# Side-chain swaps in a minibinder against UPF0145 protein PGRAT_04235

The target was the UPF0145 protein PGRAT_04235, and the sequence used may represent one domain of it. Its binding site spanned helices, strands and loops, and mixed nonpolar side chains with polar and charged ones.

Target sequence: MIITTTSTIEGSPIRQYLGIATGEVIIGANVFRDFKASITDLVGGRSGAYEGKLQEARDTAFAEMTQKASGMGANMIVGVDIDYEVIRDGMLMVAVSGTAVIV

The binder was a helical miniprotein of 93 residues.

Starting sequence: SHLSEEEQEQIVLNRLEDIFTEEIIDKLMKFLKDFLADPEPKITKELITTLEMAFMFFRIYVRLAGKENSPRHQKNLRLLEEALEKIDEKLRQ

Folding the sequences together gives this model.
């Protein structure tokens, strides 16, 4: 499944618009700490040190959106947008959304 | 919670500011430029996950910090997006 924030990809004209696909994840303190470690290692030339809560959060949000788009018959999601709401205890609810299409 | 919405947003912003220091942003953008210039980059699950979350968190950071109209921050968001597009292109090959 190809996912992009743009409305199109050069060389891949949209043949059919299928609808909106969404995914949601709640981000707590552990995910922020895990992400900080991951980005710091990446830019410091170290990789593979870290997979836990960061990978789970990413997998949840994008997998949910991707599964909905695939269920519509899509092979691509365009116009992906991120929306958020701060909830209790400094946790973040993040909603990803995009338009499921066939290219 | 007894905290206001603004106070809860400030907690999240503080966490993101702790991550996205000027040093980390500069190093990340240098990494992305080198990655985009590399004709045969190493692409791992860890790289994909880290960059996807970086795009999401940096967008949220820009919104909460009130910097959505900053040309510098929009350029940095575009760089992240280009790196993710390159990853998708390479995985299709």
């Amino acid at each position: 499944m190809i996912i992009t924030t743009t409305s199109t990809i050069e060389g891949s004209p949209i043949r059919q618009y299928l609808g909106i696909a969404t995914g949601e994840v709640i981000i707590g303190a552990n995910v922020f700490r895990d992400f900080k470690a991951s980005i710091t290692d990446l830019v410091g030339g170290r990789s593979g040190a870290y997979e836990g809560k960061l990978q789970e959060a990413r997998d949840t949000a994008f997998a949910e959106m991707t599964q909905k788009a695939s269920g519509m018959g899509a092979n691509m999601i365009v116009g992906v947008d991120i929306d958020y709401e701060v909830i209790r205890d400094g946790m973040l609810m993040v909603a990803v959304s995009g338009t499921a299409v066939i290219v | 919670s007894h905290l206001s919405e603004e106070e809860q947003e400030q907690i999240v912003l503080n966490r993101l500011e702790d991550i996205f220091t000027e040093e980390i942003i500069d190093k990340l953008m240098k990494f992305l430029k080198d990655f985009l210039a590399d004709p045969e980059p190493k692409i791992t699950k860890e790289l994909i996950t880290t960059l996807e979350m970086a795009f999401m968190f940096f967008r949220i950071y820009v919104r909460l910090a009130g910097k959505e109209n900053s040309p510098r921050h929009q350029k940095n968001l575009r760089l992240l997006e280009e790196a993710l597009e390159k990853i998708d292109e390479k995985l299709r090959q």

All structures and outcomes here were predicted by computer, and none was tested in an experiment. In each trial, a script applied several swaps to the baseline, meaning the best design so far. Every swap was in the binder.

Trial 1. The swaps E52->S and F57->M seemed not to matter for predicted binding. In binder helix 3, serine gave up the salt bridge from E52 to target R58. Methionine kept the ring's contacts with target I27, F32 and F35, though not V31. Binder F55 and M56 newly reached target F62, which may have offset the losses. The starting design remained the baseline.

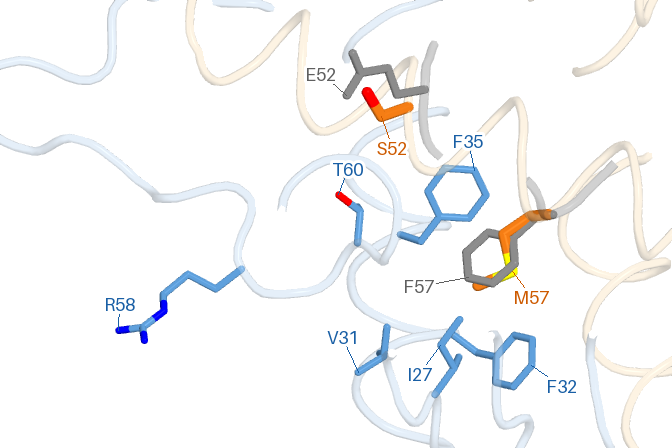
F57->M and E52->S, with old side chains in gray, new ones in orange, and target residues including F32, F35 and R58 in blue. Dashes in these pictures mark polar contacts in a single prediction; the description keeps to bonds found in a majority of the models.

Trial 2. My reading of the prediction was that A54->Q and F57->Y weakened binding. In helix 3, Q54 still touched target F35 and added I39, while Y57 lost target V31. Binder L28, L47 and T50 also lost contacts along the same target stretch. Larger, more polar side chains may have fitted this nonpolar patch poorly, and neither was kept.

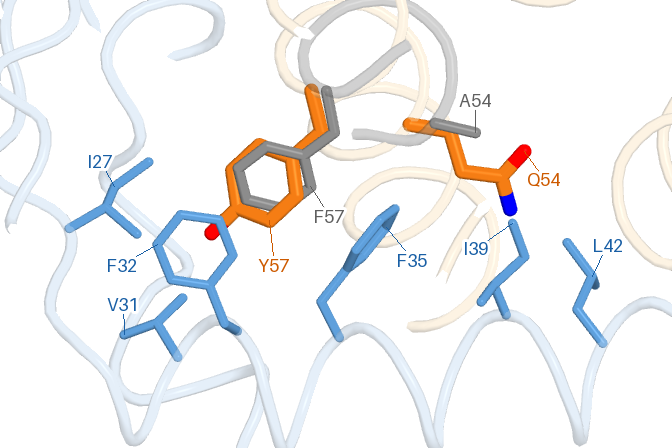
F57->Y and A54->Q beside target I27, V31, F32, F35 and I39.

Trial 3. Given E52->L, M56->D and R92->Y, the variant was expected to fall far short of the baseline in binding. L52 touched target R58 but could not form the salt bridge. D56 met target Y84 instead of I82 and V94, and Y92, in helix 4, let go of target I2. Placing a charge where methionine had covered nonpolar strand residues was a plausible cost, though no swap was isolated. The baseline stood.

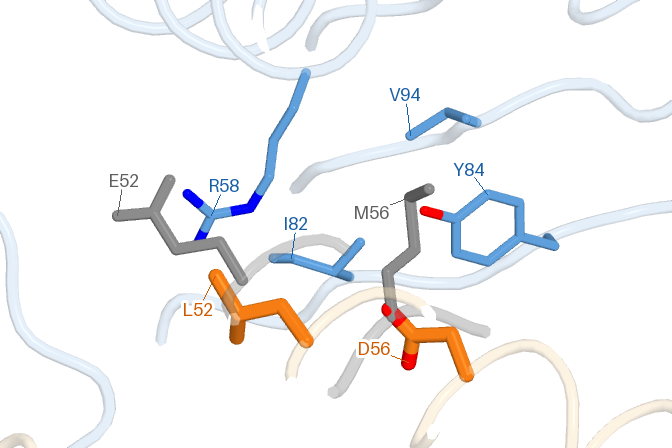
M56->D and E52->L with target R58, I82, Y84 and V94.

Trial 4. The pair F20->M and R59->L appeared to make little difference to modelled binding. M20, in a binder loop, stayed against target F35. L59, in helix 3, traded a salt bridge with target D81 for contact with T5 and I82, while binder E52 lost its bridge to target R58. New packing may have balanced the lost charge pairs, and the baseline was unchanged.

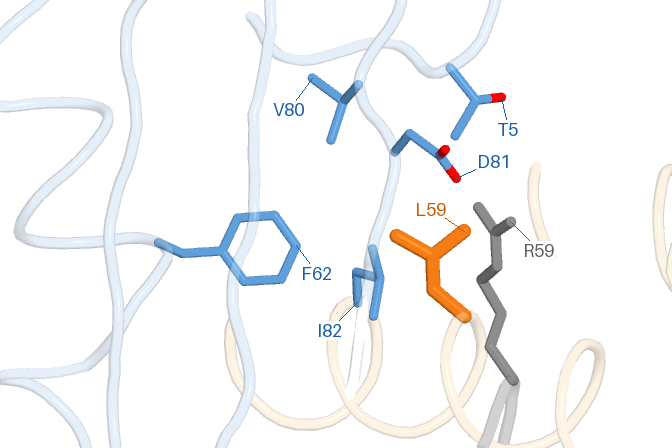
R59->L near target T5, D81 and I82.

Trial 5. I took the prediction to mean that I24->E, I60->Q and R63->Y weakened binding. E24, in helix 2, left target I39 and only grazed V43. In helix 3, I60 had covered target I82, Y84 and L92, and R63 had engaged target D81, I82 and Y84, but neither replacement held a lasting contact. The binder shifted, perhaps because its hold on the strands had loosened. These swaps were dropped.

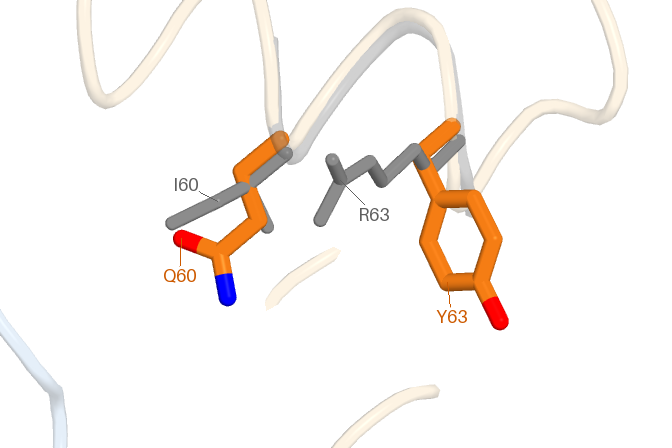
I60->Q and R63->Y, with the old binder laid onto the new pose.

Trial 6. With V12->P, E46->Q and A54->K, the variant was expected to bind far less well than the baseline, and was discarded. It could not be placed reliably, so there were no new contacts to interpret. Binder V12 had touched target F32, V86, G90 and L92, binder A54 had faced target F35, and binder E46 had sat near the like charge of target E51. Proline may have distorted helix 1, or lysine may have crowded an aromatic surface.

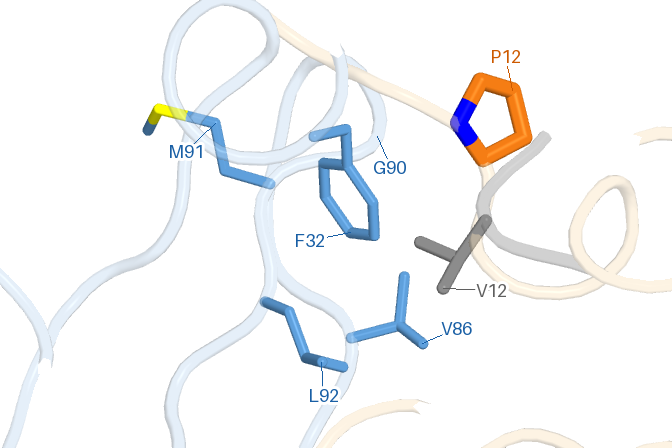
V12->P laid onto the earlier pose, near target F32, V86, G90 and L92.

Trial 7. The set L28->A, R59->F and R78->K seemed to help predicted binding. F59 exchanged the salt bridge with target D81 for packing against I82, which binder F55 now reached too. A28, in helix 2, largely withdrew from target I39 and V43, and K78, in helix 4, lost a marginal contact with target T6. Better cover of the strand offered a likely explanation, although the credit could not be divided. This variant became the baseline.

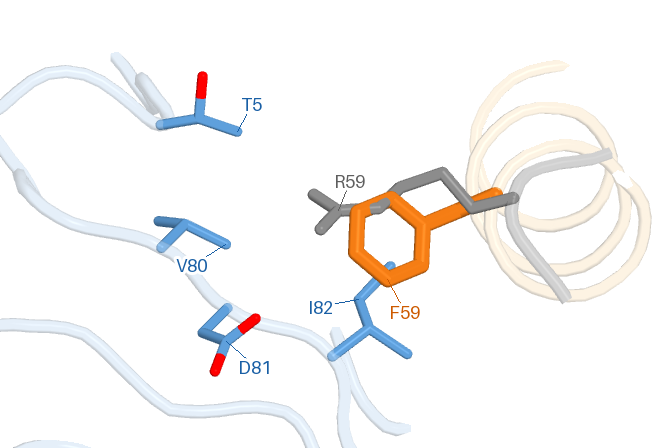
R59->F beside target T5, V80, D81 and I82.

Trial 8. My guess from the modelling was that M56->Y and F59->I weakened binding. Y56 kept target F62 and I82 but lost I27 and V94. I59 still touched target I82, while binder F55 no longer did. Flexible methionine may have followed this surface better than a rigid ring, and beta-branched isoleucine may have altered the neighbouring packing. Neither swap was carried forward.

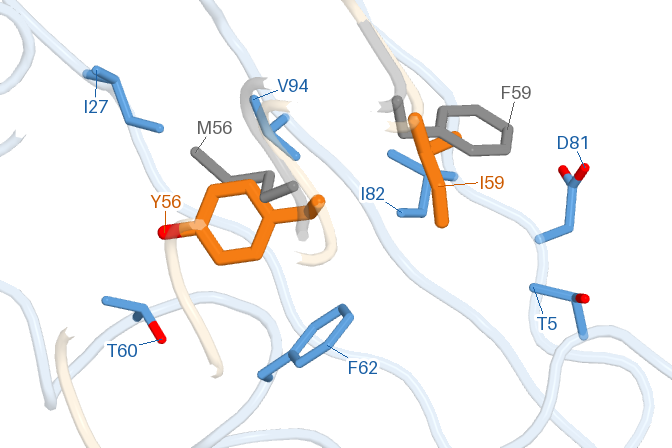
M56->Y and F59->I among target I27, F62, I82 and V94.

Trial 9. Given R15->T and D88->Y, the variant was expected to roughly equal the baseline in binding. In helix 1, T15 retained target F32 but lost A29 and a hydrogen bond to the target G90 backbone. In helix 4, Y88 touched target M1 and I3 rather than M1 and I2, with a backbone hydrogen bond to M1. The ring may have compensated for the shorter threonine, or both positions may have been tolerant. The baseline stayed.

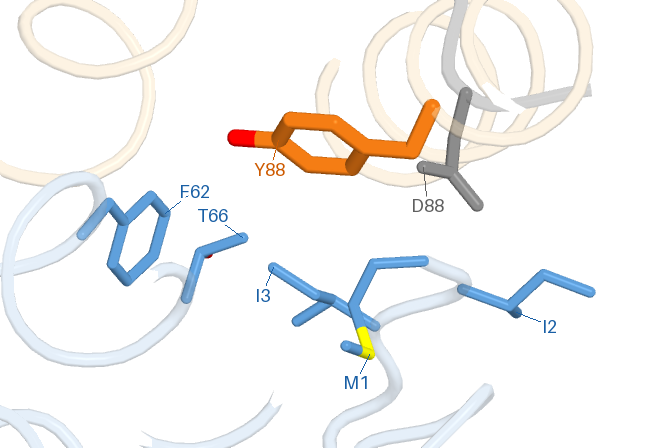
D88->Y near target M1, I2 and I3.

Trial 10. The swaps I11->E and L51->Q seemed to hurt predicted binding severely, and were not kept. Binder I11, in helix 1, had rested on target G90, while binder L51, in helix 3, had only brushed target L42. The variant had no dependable placement, and these modest contacts did not explain so large a loss. The polar replacements might have disturbed the binder's own fold.

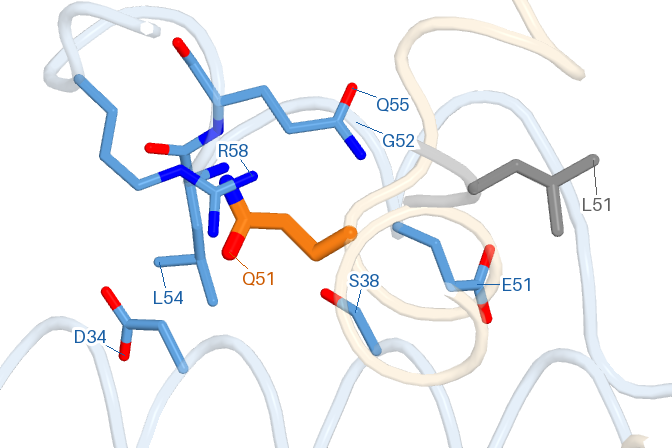
L51->Q laid onto the earlier pose, with target S38, L54, Q55 and R58.

Trial 11. I read the prediction for E46->D and L64->A as leaving binding about unchanged. In helix 3, E46 had only skimmed the target, whereas D46 lay against the like charge of target E51. A64 gave up most of leucine's contact with target Y84. A new salt bridge from binder R63 to target D83 may have evened things out. The baseline was retained.

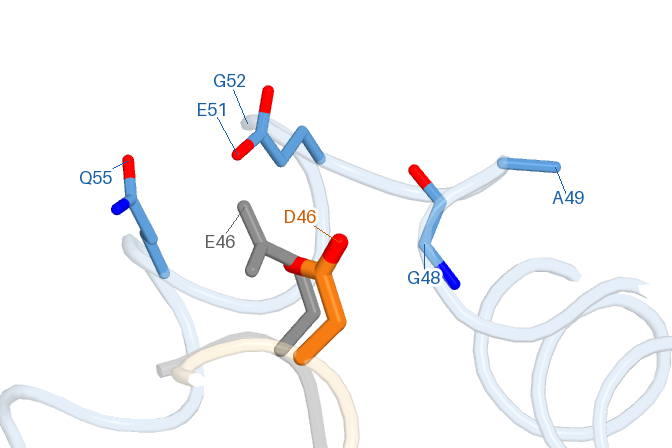
E46->D beside target G48, E51, G52 and Q55.

Trial 12. With I19->D and D88->M, the variant was expected to fall short of the baseline in binding. In helix 1, I19 had lain against target F32, F35 and K36, but D19 found no stable partner. The binder adopted a different pose, with position 88 moving from target M1 and I2 to F32, R33 and K36. A charge facing the aromatic patch may have disfavored the earlier arrangement. Both swaps were dropped.

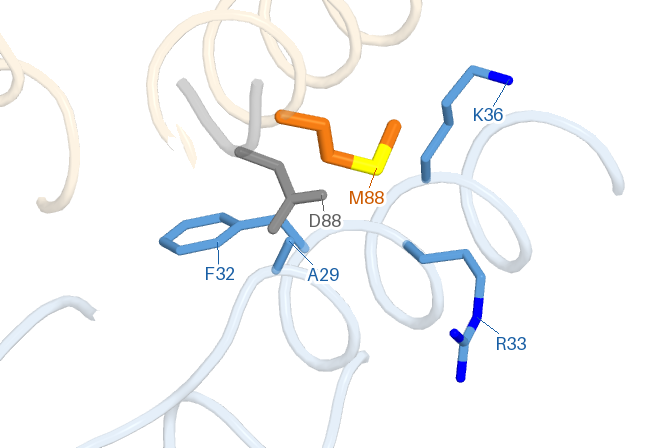
D88->M near target F32, R33 and K36, with the old binder laid onto the new pose.

Trial 13. The combination A54->M, E81->Y and D88->M appeared to hurt modelled binding greatly. No trustworthy complex emerged, so the cause remained uncertain. Methionine may have been too large where A54 met target F35. In helix 4, the swaps also replaced E81, which had hydrogen-bonded to target T4 and T5, and D88, which had bonded to the backbone of target M1 and I2. The baseline held.

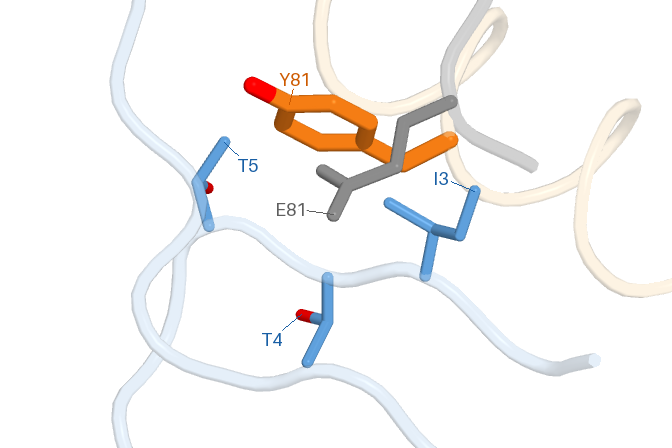
E81->Y laid onto the earlier pose, beside target I3, T4 and T5.

Trial 14. My guess from the prediction was that L47->Q and E81->I strengthened binding. Q47, in helix 3, touched target L42 as leucine had. I81 replaced hydrogen bonds to target T4 and T5 with packing against T5, whose methyl group can suit a nonpolar neighbour. Binder T49 and E85 gained hydrogen bonds to target Q55 and T4, respectively, and binder L51 settled onto target L42, so the benefit may have been partly indirect. Both swaps entered the baseline.

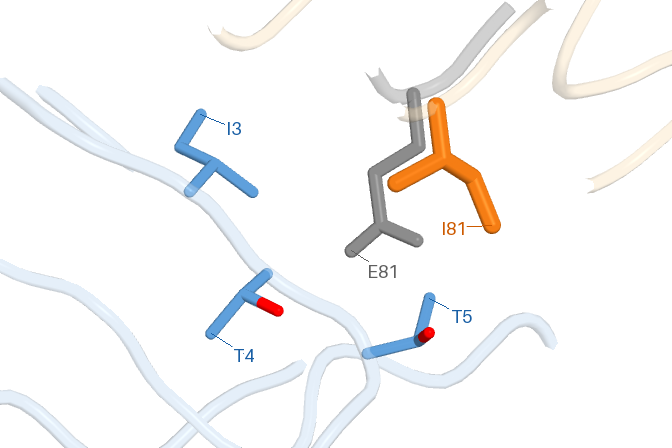
E81->I beside target I3, T4 and T5.

Trial 15. Given Q47->I and I81->E, the variant was expected to trail the baseline in binding by a wide margin. I47 scarcely reached target L42, while the restored E81 hydrogen-bonded to target T5 again. Binder T49, M53 and M56 lost target Q55, R58 and F62, respectively. Because glutamate had been present in earlier baselines, I suspected that isoleucine at 47 had unsettled helix 3, though the reversal may also have contributed. Neither swap was kept.

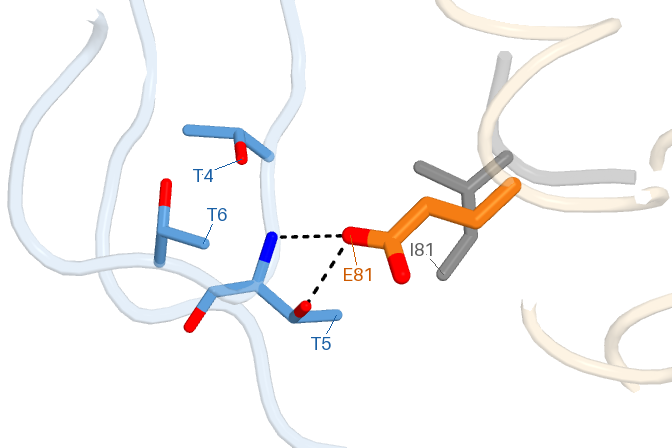
I81->E beside target T4, T5 and T6.

Trial 16. The swaps F57->M, R63->V and L64->V seemed very harmful to predicted binding, and the baseline stood. In helix 3, F57 had contacted target I27, V31, F32 and F35, while R63 and L64 had both leaned on target Y84. The variant could not be positioned with confidence. M57 had been tolerated in trial 1 and A64 in trial 11, so suspicion fell on the loss of R63, the weak helix preference of adjacent valines, or the combination.

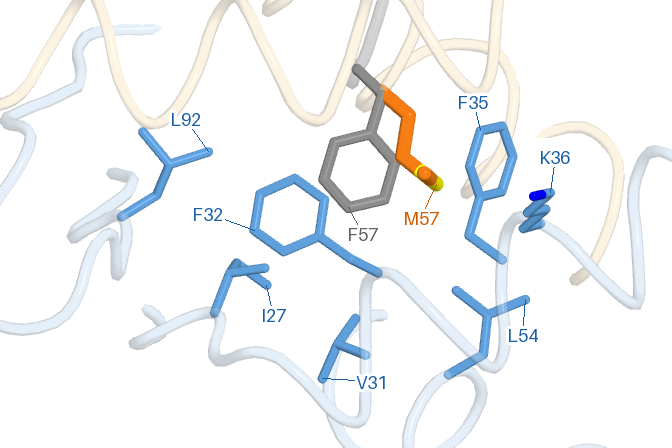
F57->M laid onto the earlier pose, among target I27, V31, F32 and F35.

The best design overall came from trial 14 and carried L28->A, L47->Q, R59->F, R78->K and E81->I. It was predicted to bind far better than the starting design, with a confidently modelled interface.

Final sequence: SHLSEEEQEQIVLNRLEDIFTEEIIDKAMKFLKDFLADPEPKITKEQITTLEMAFMFFFIYVRLAGKENSPRHQKNLKLLIEALEKIDEKLRQ

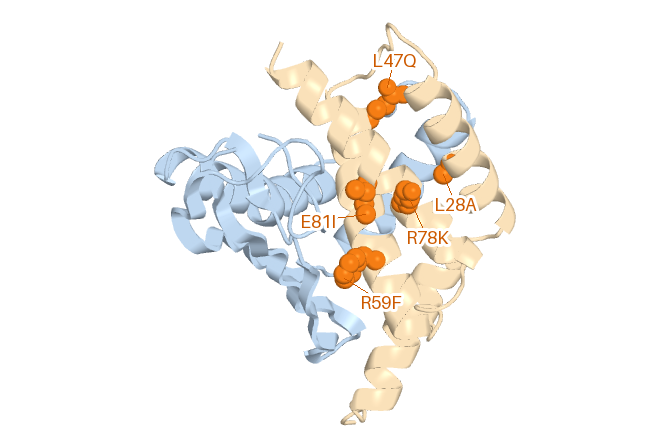
The final complex, with the target in pale blue, the binder in pale orange, and side chains that differ from the start as orange spheres.

The predictions favored nonpolar cover of two target surfaces. On the helical patch around target F32 and F35, this meant binder I19, a small alanine at 54 and phenylalanine at 57, where methionine was tolerated in one combination. On the strands around target I82, Y84, L92 and V94, it meant binder V12, flexible M56, aromatic F59 and aliphatic I60, with the long R63 alongside. The salt bridge from binder position 59 to target D81 appeared dispensable.

Around that core, the predictions favored binder Q47 beside target L42 together with binder I81 against target T5. They disfavored variants carrying charges at binder positions 11, 19, 54 or 56, larger residues at 54, tyrosine at 56 or 57, glutamine at 51 or 60, or proline in helix 1. New beta-branched residues at 47, 59, 63 or 64 in helix 3 also accompanied predicted losses. Because the swaps always came in groups, each preference for a single position remained an inference.